Side chains at the interface of a minibinder and a KEOPS subunit

The target is a KEOPS complex subunit from Candidatus Bathyarchaeota.

Target sequence: MKVEGKIEVKFRDGRVAEAVVRAVSPDNKPAPEGVTVETWRSRRKLLGLIKCSRGVETFLSTLDDLLSSVQTAERALEMLKGEARKG

Starting binder sequence: NDIETEVFRLPSGRTVVRATAPGKPPVYVIDGPPIEGLTIEARVDGVPIPVFPKGFDSLEDQIEFIRRVLQ

Structure prediction before any mutation:
């Protein structure tokens, strides 16, 4: 009945991790009823906590959205980081 | 031999295979572009459920992985 998911994504450095956490903030998306999403940084990791009372399929849909947002943010930041480190 | 599977799609286009073998909890394998450094731990009512975010070249590869995990 209650599904909890703990997500960790380890990055190369804490600045990337912080930027990704800021980019995927749940404040910009209304959460479905029965779902909470929290994200934060700890050192070089993005940490996420998804709690869902609506079942595993709803949990997986929420996870899917978070992972896609992380991938999008990570790709954008890797391009900028690569430019800054040229030379 | 008696692995039951259910396939469904997530909004981003990721495919999930839910697999159940007799006497074992369900396993969820999520196919999609790999995310380096990713780990997922999930629980239903406090009981761990295996969730594997993996990239596969085909559904057949995904199913073979499931068979190995459920053995």
């Amino acid at each position: 009945m209650k599904v909890e998911g703990k997500i960790e994504v380890k990055f190369r450095d804490g600045r990337v991790a912080e930027a990704v956490v800021r980019a995927v903030s749940p404040d910009n998306k209304p959460a479905p009823e029965g779902v909470t999403v929290e994200t934060w940084r700890s050192r070089r990791k993005l940490l996420g906590l998804i709690k869902c009372s609506r079942g595993v399929e709803t949990f997986l849909s929420t996870l899917d959205d978070l992972l896609s947002s992380v991938q999008t943010a990570e790709r954008a930041l890797e391009m900028l980081k690569g430019e800054a480190r040229k030379g | 031999n008696d692995i039951e599977t259910e396939v469904f799609r997530l909004p981003s286009g990721r495919t999930v295979v839910r697999a159940t073998a007799p006497g074992k909890p369900p396993v969820y394998v999520i196919d999609g572009p790999p995310i380096e450094g990713l780990t997922i731990e999930a629980r239903v009512d406090g009981v761990p459920i295996p969730v594997f975010p993996k990239g596969f070249d085909s559904l057949e590869d995904q199913i073979e992985f499931i068979r190995r995990v459920l053995q």

All structures and binding outcomes here are computer predictions, not measurements.

The first design changes binder arginine 14 to glutamine, proline 33 to leucine and isoleucine 35 to leucine. I'd call this set a loser for predicted binding. Arg14 forms a salt bridge with target Asp64 and hydrogen bonds with target Ser68 and Gln71, whereas glutamine only grazes Asp64. Both leucines find nonpolar contacts, but position 33 loses its backbone hydrogen bond to Gln71, so the blame may be shared.

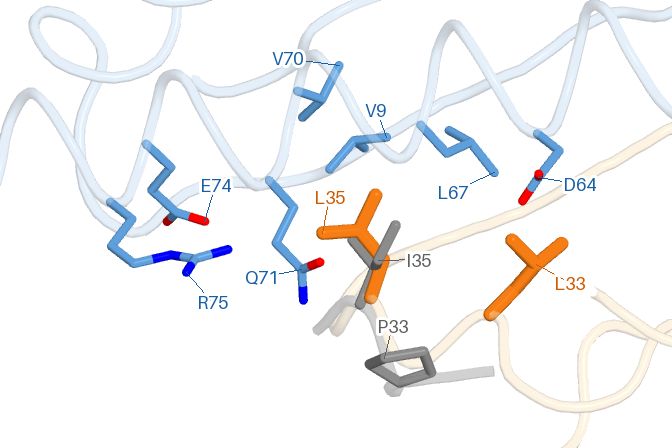
Isoleucine 35 and proline 33 to leucine near target Val9, Leu67, Val70 and Gln71, with old side chains gray, new ones orange and target residues blue. In every panel, a dashed line is a polar contact in that particular model; the text counts only contacts that most of the models share.

The next design changes arginine 14 to tyrosine alone. The model suggests that this leaves affinity lower than before. The neutral ring merely brushes target Asp64 and Leu67, and probably cannot make up for arginine's salt bridge and hydrogen bonds.

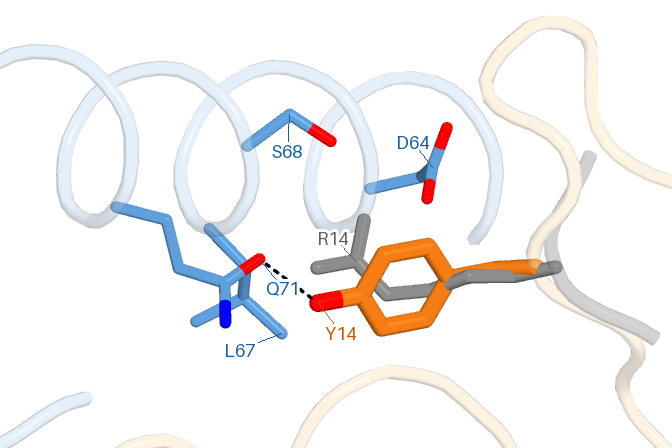
Arginine 14 to tyrosine, with target Asp64, Leu67, Ser68 and Gln71.

Changing proline 34 to isoleucine is, our calculations indicate, about neutral toward complex formation. Either residue in this binder loop hardly reaches target Gln71, so little seems to be at stake. The starting binder remains the parent sequence.

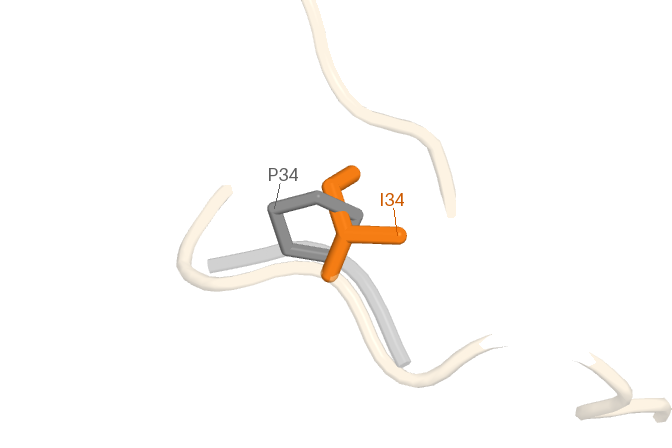
Proline 34 to isoleucine, with no target residue near enough to draw.

Now take isoleucine 35 to valine, alanine 42 to methionine and valine 44 to aspartate. I'd call the combination a predicted winner, and it becomes the parent sequence. Val35 trades target Leu67 for Val9. Met42, on the binder strand that pairs with the target's sheet, keeps alanine's contact with target Phe59 and also reaches Val3, a residue with which binder Asp44 largely loses touch. No single mutation can claim the gain.

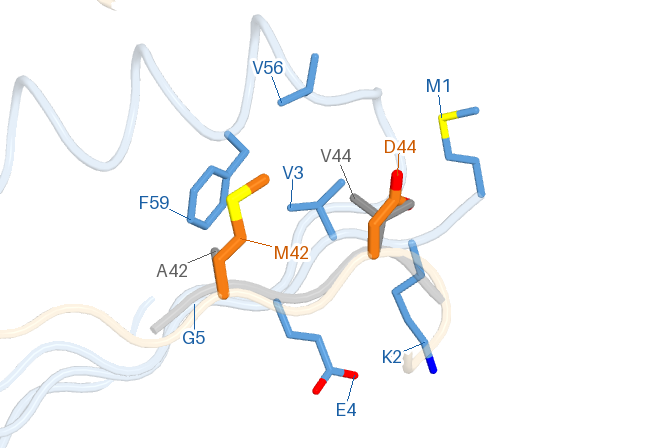
Alanine 42 to methionine and valine 44 to aspartate, near target Lys2, Val3 and Phe59.

For proline 33 to glycine, glutamate 36 to valine and glycine 37 to aspartate, the model suggests lower affinity than the parent sequence has. Asp37 rests against target Lys10 and position 36 stays peripheral, but Gly33 loses the backbone hydrogen bond to target Gln71. Binder Phe8 also loses its hold on the target helix. A more flexible loop may be part of the cost.

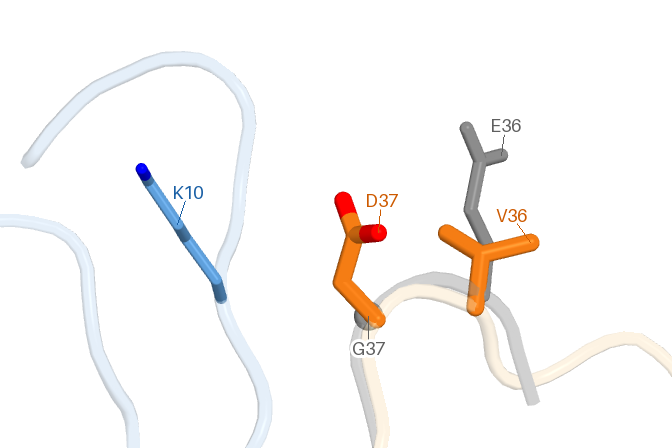
Glycine 37 to aspartate and glutamate 36 to valine, with target Lys10.

Another design combines arginine 14 to serine, proline 33 to arginine and glycine 37 to aspartate. Our calculations indicate that it strongly disfavors complex formation. The model cannot place this binder reliably, so its contacts are unknown, although serine could not reproduce the salt bridge from Arg14 to target Asp64.

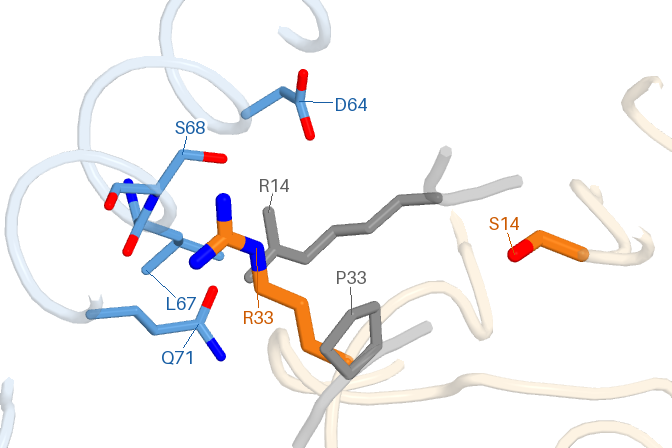
Arginine 14 to serine and proline 33 to arginine, laid onto the parent's pose beside target Asp64, Leu67, Ser68 and Gln71.

Consider valine 16 to phenylalanine, glycine 37 to phenylalanine and arginine 43 to tyrosine. I'd call this design a loser for modelled binding. The rings add contacts with target Leu63, Lys10 and Lys6 respectively, while binder Ile40 loses Leu63. Position 43 also gives up a positive charge near target Glu4. These losses may outweigh the added packing.

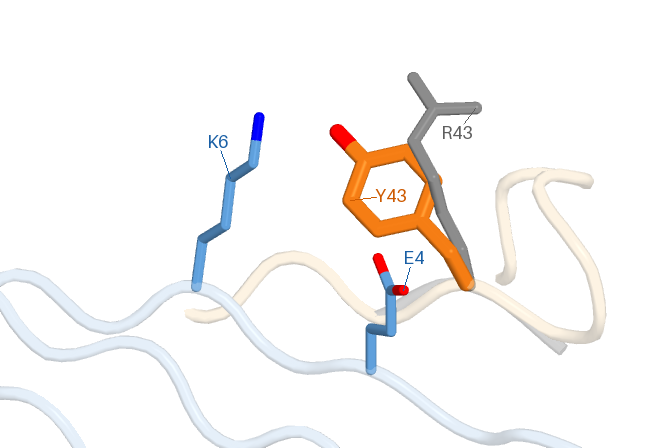
Arginine 43 to tyrosine, with target Glu4 and Lys6.

With arginine 43 to glutamate alone, the model suggests that affinity falls. Backbone pairing with target Glu4 survives, but negative side chains now sit close together. Repulsion is a likely cause, and removing arginine's positive charge may hurt both here and in the tyrosine variant.

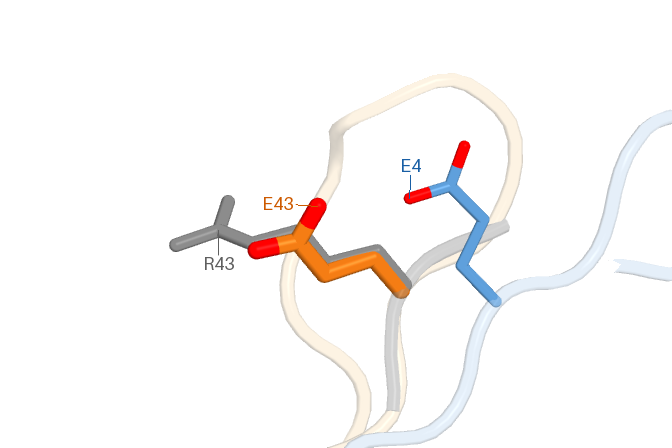
Arginine 43 to glutamate, with target Glu4.

Mutating leucine 38 to asparagine greatly disfavors the complex in our calculations. Leu38 reaches from the pairing strand to Leu67 on the target helix. Asparagine meets target Val9 instead, and binder Gly37 loses its backbone hydrogen bond to target Lys10. The nonpolar leucine probably anchors this end of the strand.

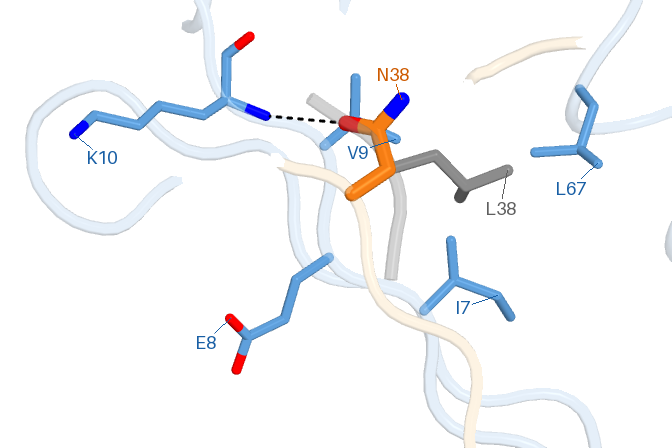
Leucine 38 to asparagine, with target Ile7, Glu8, Val9, Lys10 and Leu67.

Next comes arginine 14 to glutamate, which I'd call a heavy loser for predicted binding. The salt bridge to target Asp64 gives way to a meeting of like charges, and the hydrogen bonds to target Ser68 and Gln71 disappear. Repulsion on top of lost attraction would explain a larger penalty than tyrosine incurs.

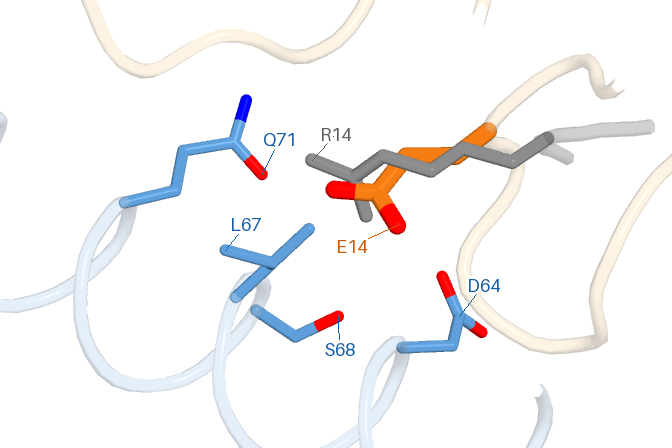
Arginine 14 to glutamate, with target Asp64, Leu67, Ser68 and Gln71.

Changing aspartate 44 to valine restores the starting residue, and the model suggests that it leaves affinity higher than before. Valine suits a strand and nestles against the target's nonpolar Met1 and Val3, where aspartate makes little contact. The earlier triple mutation thus seems to have gained despite Asp44. Val44 joins the parent sequence.

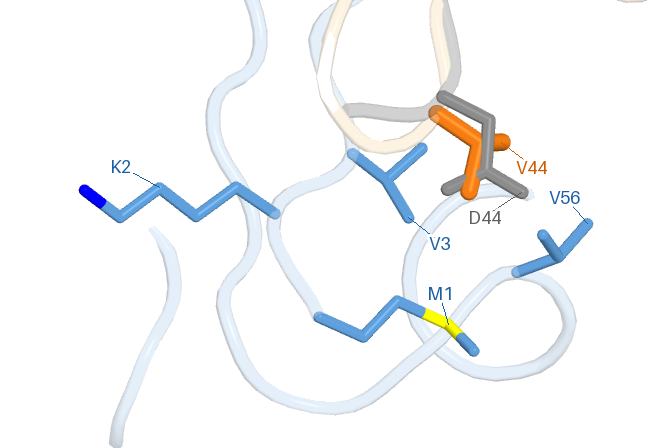
Aspartate 44 to valine, with target Met1, Lys2, Val3 and Val56.

The following design carries methionine 42 to threonine, valine 44 to aspartate and aspartate 45 to glutamate. Our calculations indicate that it sharply disfavors complex formation. Thr42 keeps target Phe59 but loses Val3 and Val56, and contact with target Met1 passes from position 44 to Glu45. Aspartate has already fared worse than valine at 44, so it probably explains some of the drop.

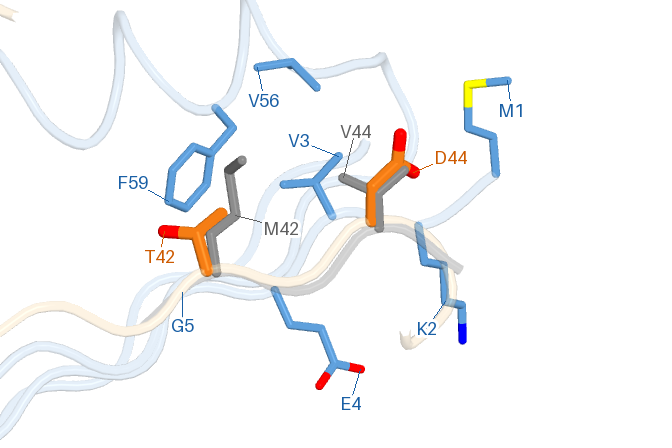
Methionine 42 to threonine and valine 44 to aspartate, near target Met1, Val3, Val56 and Phe59.

Turning to proline 53 to tryptophan, I'd call this mutation a winner for predicted binding. Proline has no lasting contact with the target, whereas the large indole ring lies against Asp64 and Leu67 on its helix. The newly covered surface apparently outweighs losses elsewhere, including the hydrogen bond from binder Arg14 to target Gln71. Trp53 enters the parent sequence.

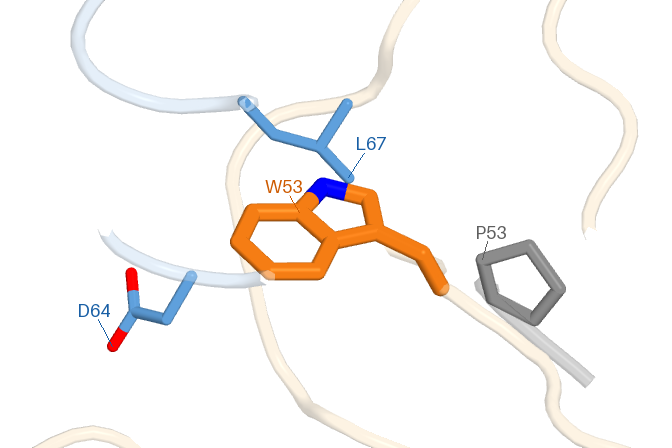
Proline 53 to tryptophan, with target Asp64 and Leu67.

For leucine 10 to tyrosine, the model suggests much lower affinity. Both residues touch target Leu60, Ser61 and Asp64, so the local contacts do not explain the fall. The bulkier ring may shift the binder, since its Pro11, Pro33 and Trp53 all lose interactions with the target helix.

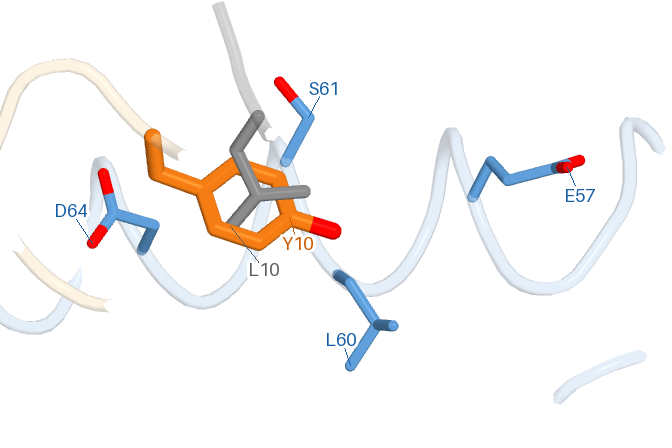
Leucine 10 to tyrosine, with target Glu57, Leu60, Ser61 and Asp64.

Together, threonine 39 to serine, methionine 42 to valine and tryptophan 53 to alanine are calculated to disfavor the complex strongly. Ser39 preserves backbone pairing with target Glu8, but Val42 loses target Val3 and Val56, and Ala53 falls short of the helix. Removing the indole plausibly matters, though this design does not isolate it.

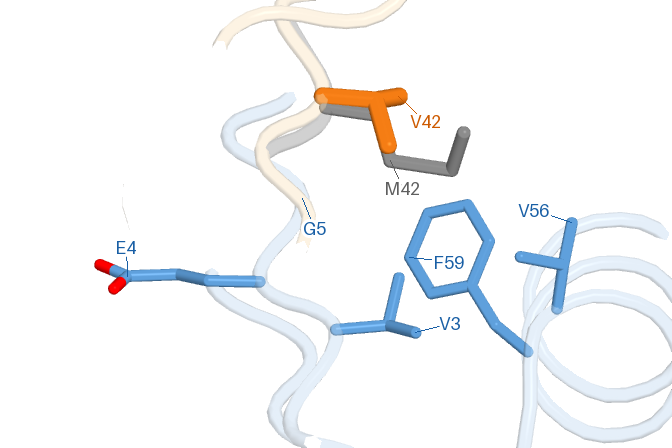
Methionine 42 to valine, near target Val3, Val56 and Phe59.

Taking methionine 42 to alanine by itself, I'd call it roughly neutral for predicted binding. Alanine retains target Phe59 while giving up Val3 and Val56. Those extra contacts therefore seem dispensable, which cautions against blaming their loss for the results with threonine or valine. The parent sequence keeps Met42.

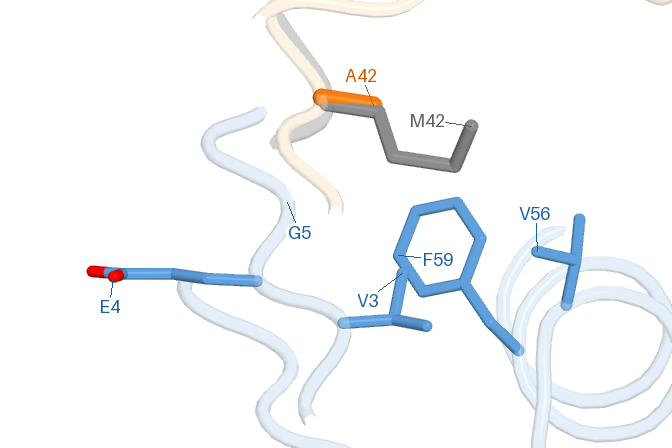
Methionine 42 to alanine, near target Val3, Val56 and Phe59.

With serine 12 to tryptophan, proline 34 to tyrosine and leucine 38 to histidine, the model suggests that affinity ends up far lower. Position 12 moves its hydrogen bond from target Asp64 to Asp65, while Tyr34 keeps a backbone hydrogen bond to target Gln71. His38 loses target Leu67, as asparagine does, making it a likely contributor.

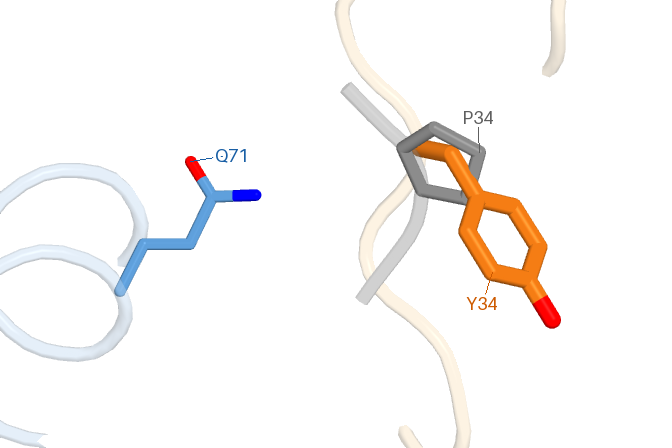
Proline 34 to tyrosine, with target Gln71.

The best design overall carries isoleucine 35 to valine, alanine 42 to methionine and proline 53 to tryptophan. It is predicted to bind far better than the starting binder, with a confidently modelled interface.

Final binder sequence: NDIETEVFRLPSGRTVVRATAPGKPPVYVIDGPPVEGLTIEMRVDGVPIPVFWKGFDSLEDQIEFIRRVLQ

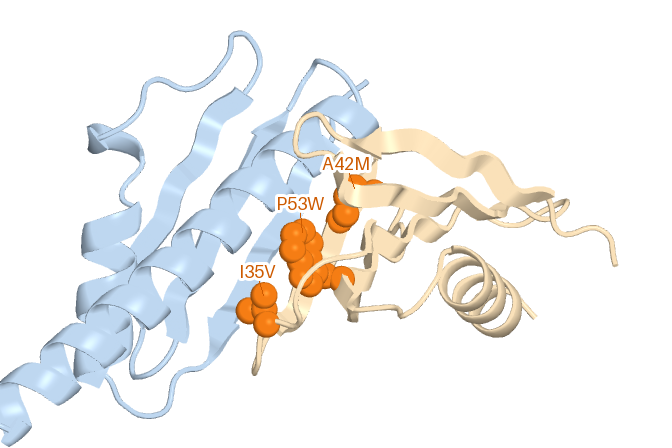
The whole final complex, with the target pale blue, the binder pale orange and side chains that differ from the start as orange spheres.

The predictions favor a binder that extends the target's sheet and covers the neighboring helix. Binder residues 37 to 45 pair through their backbone with the target stretch from Lys10 back to Lys2. Along this strand, the preferred side chains are nonpolar leucine at 38 and valine at 44, with arginine at 43 beside target Glu4. Position 42 accepts methionine or alanine against target Phe59.

Over the helix, the predictions favor a positive Arg14 at target Asp64, an aliphatic Leu10 against target Leu60, and a broad Trp53 ring over target Asp64 and Leu67. They argue against acidic residues at binder positions 14, 43 and 44, polar residues at 38, and tyrosine at 10 or 14.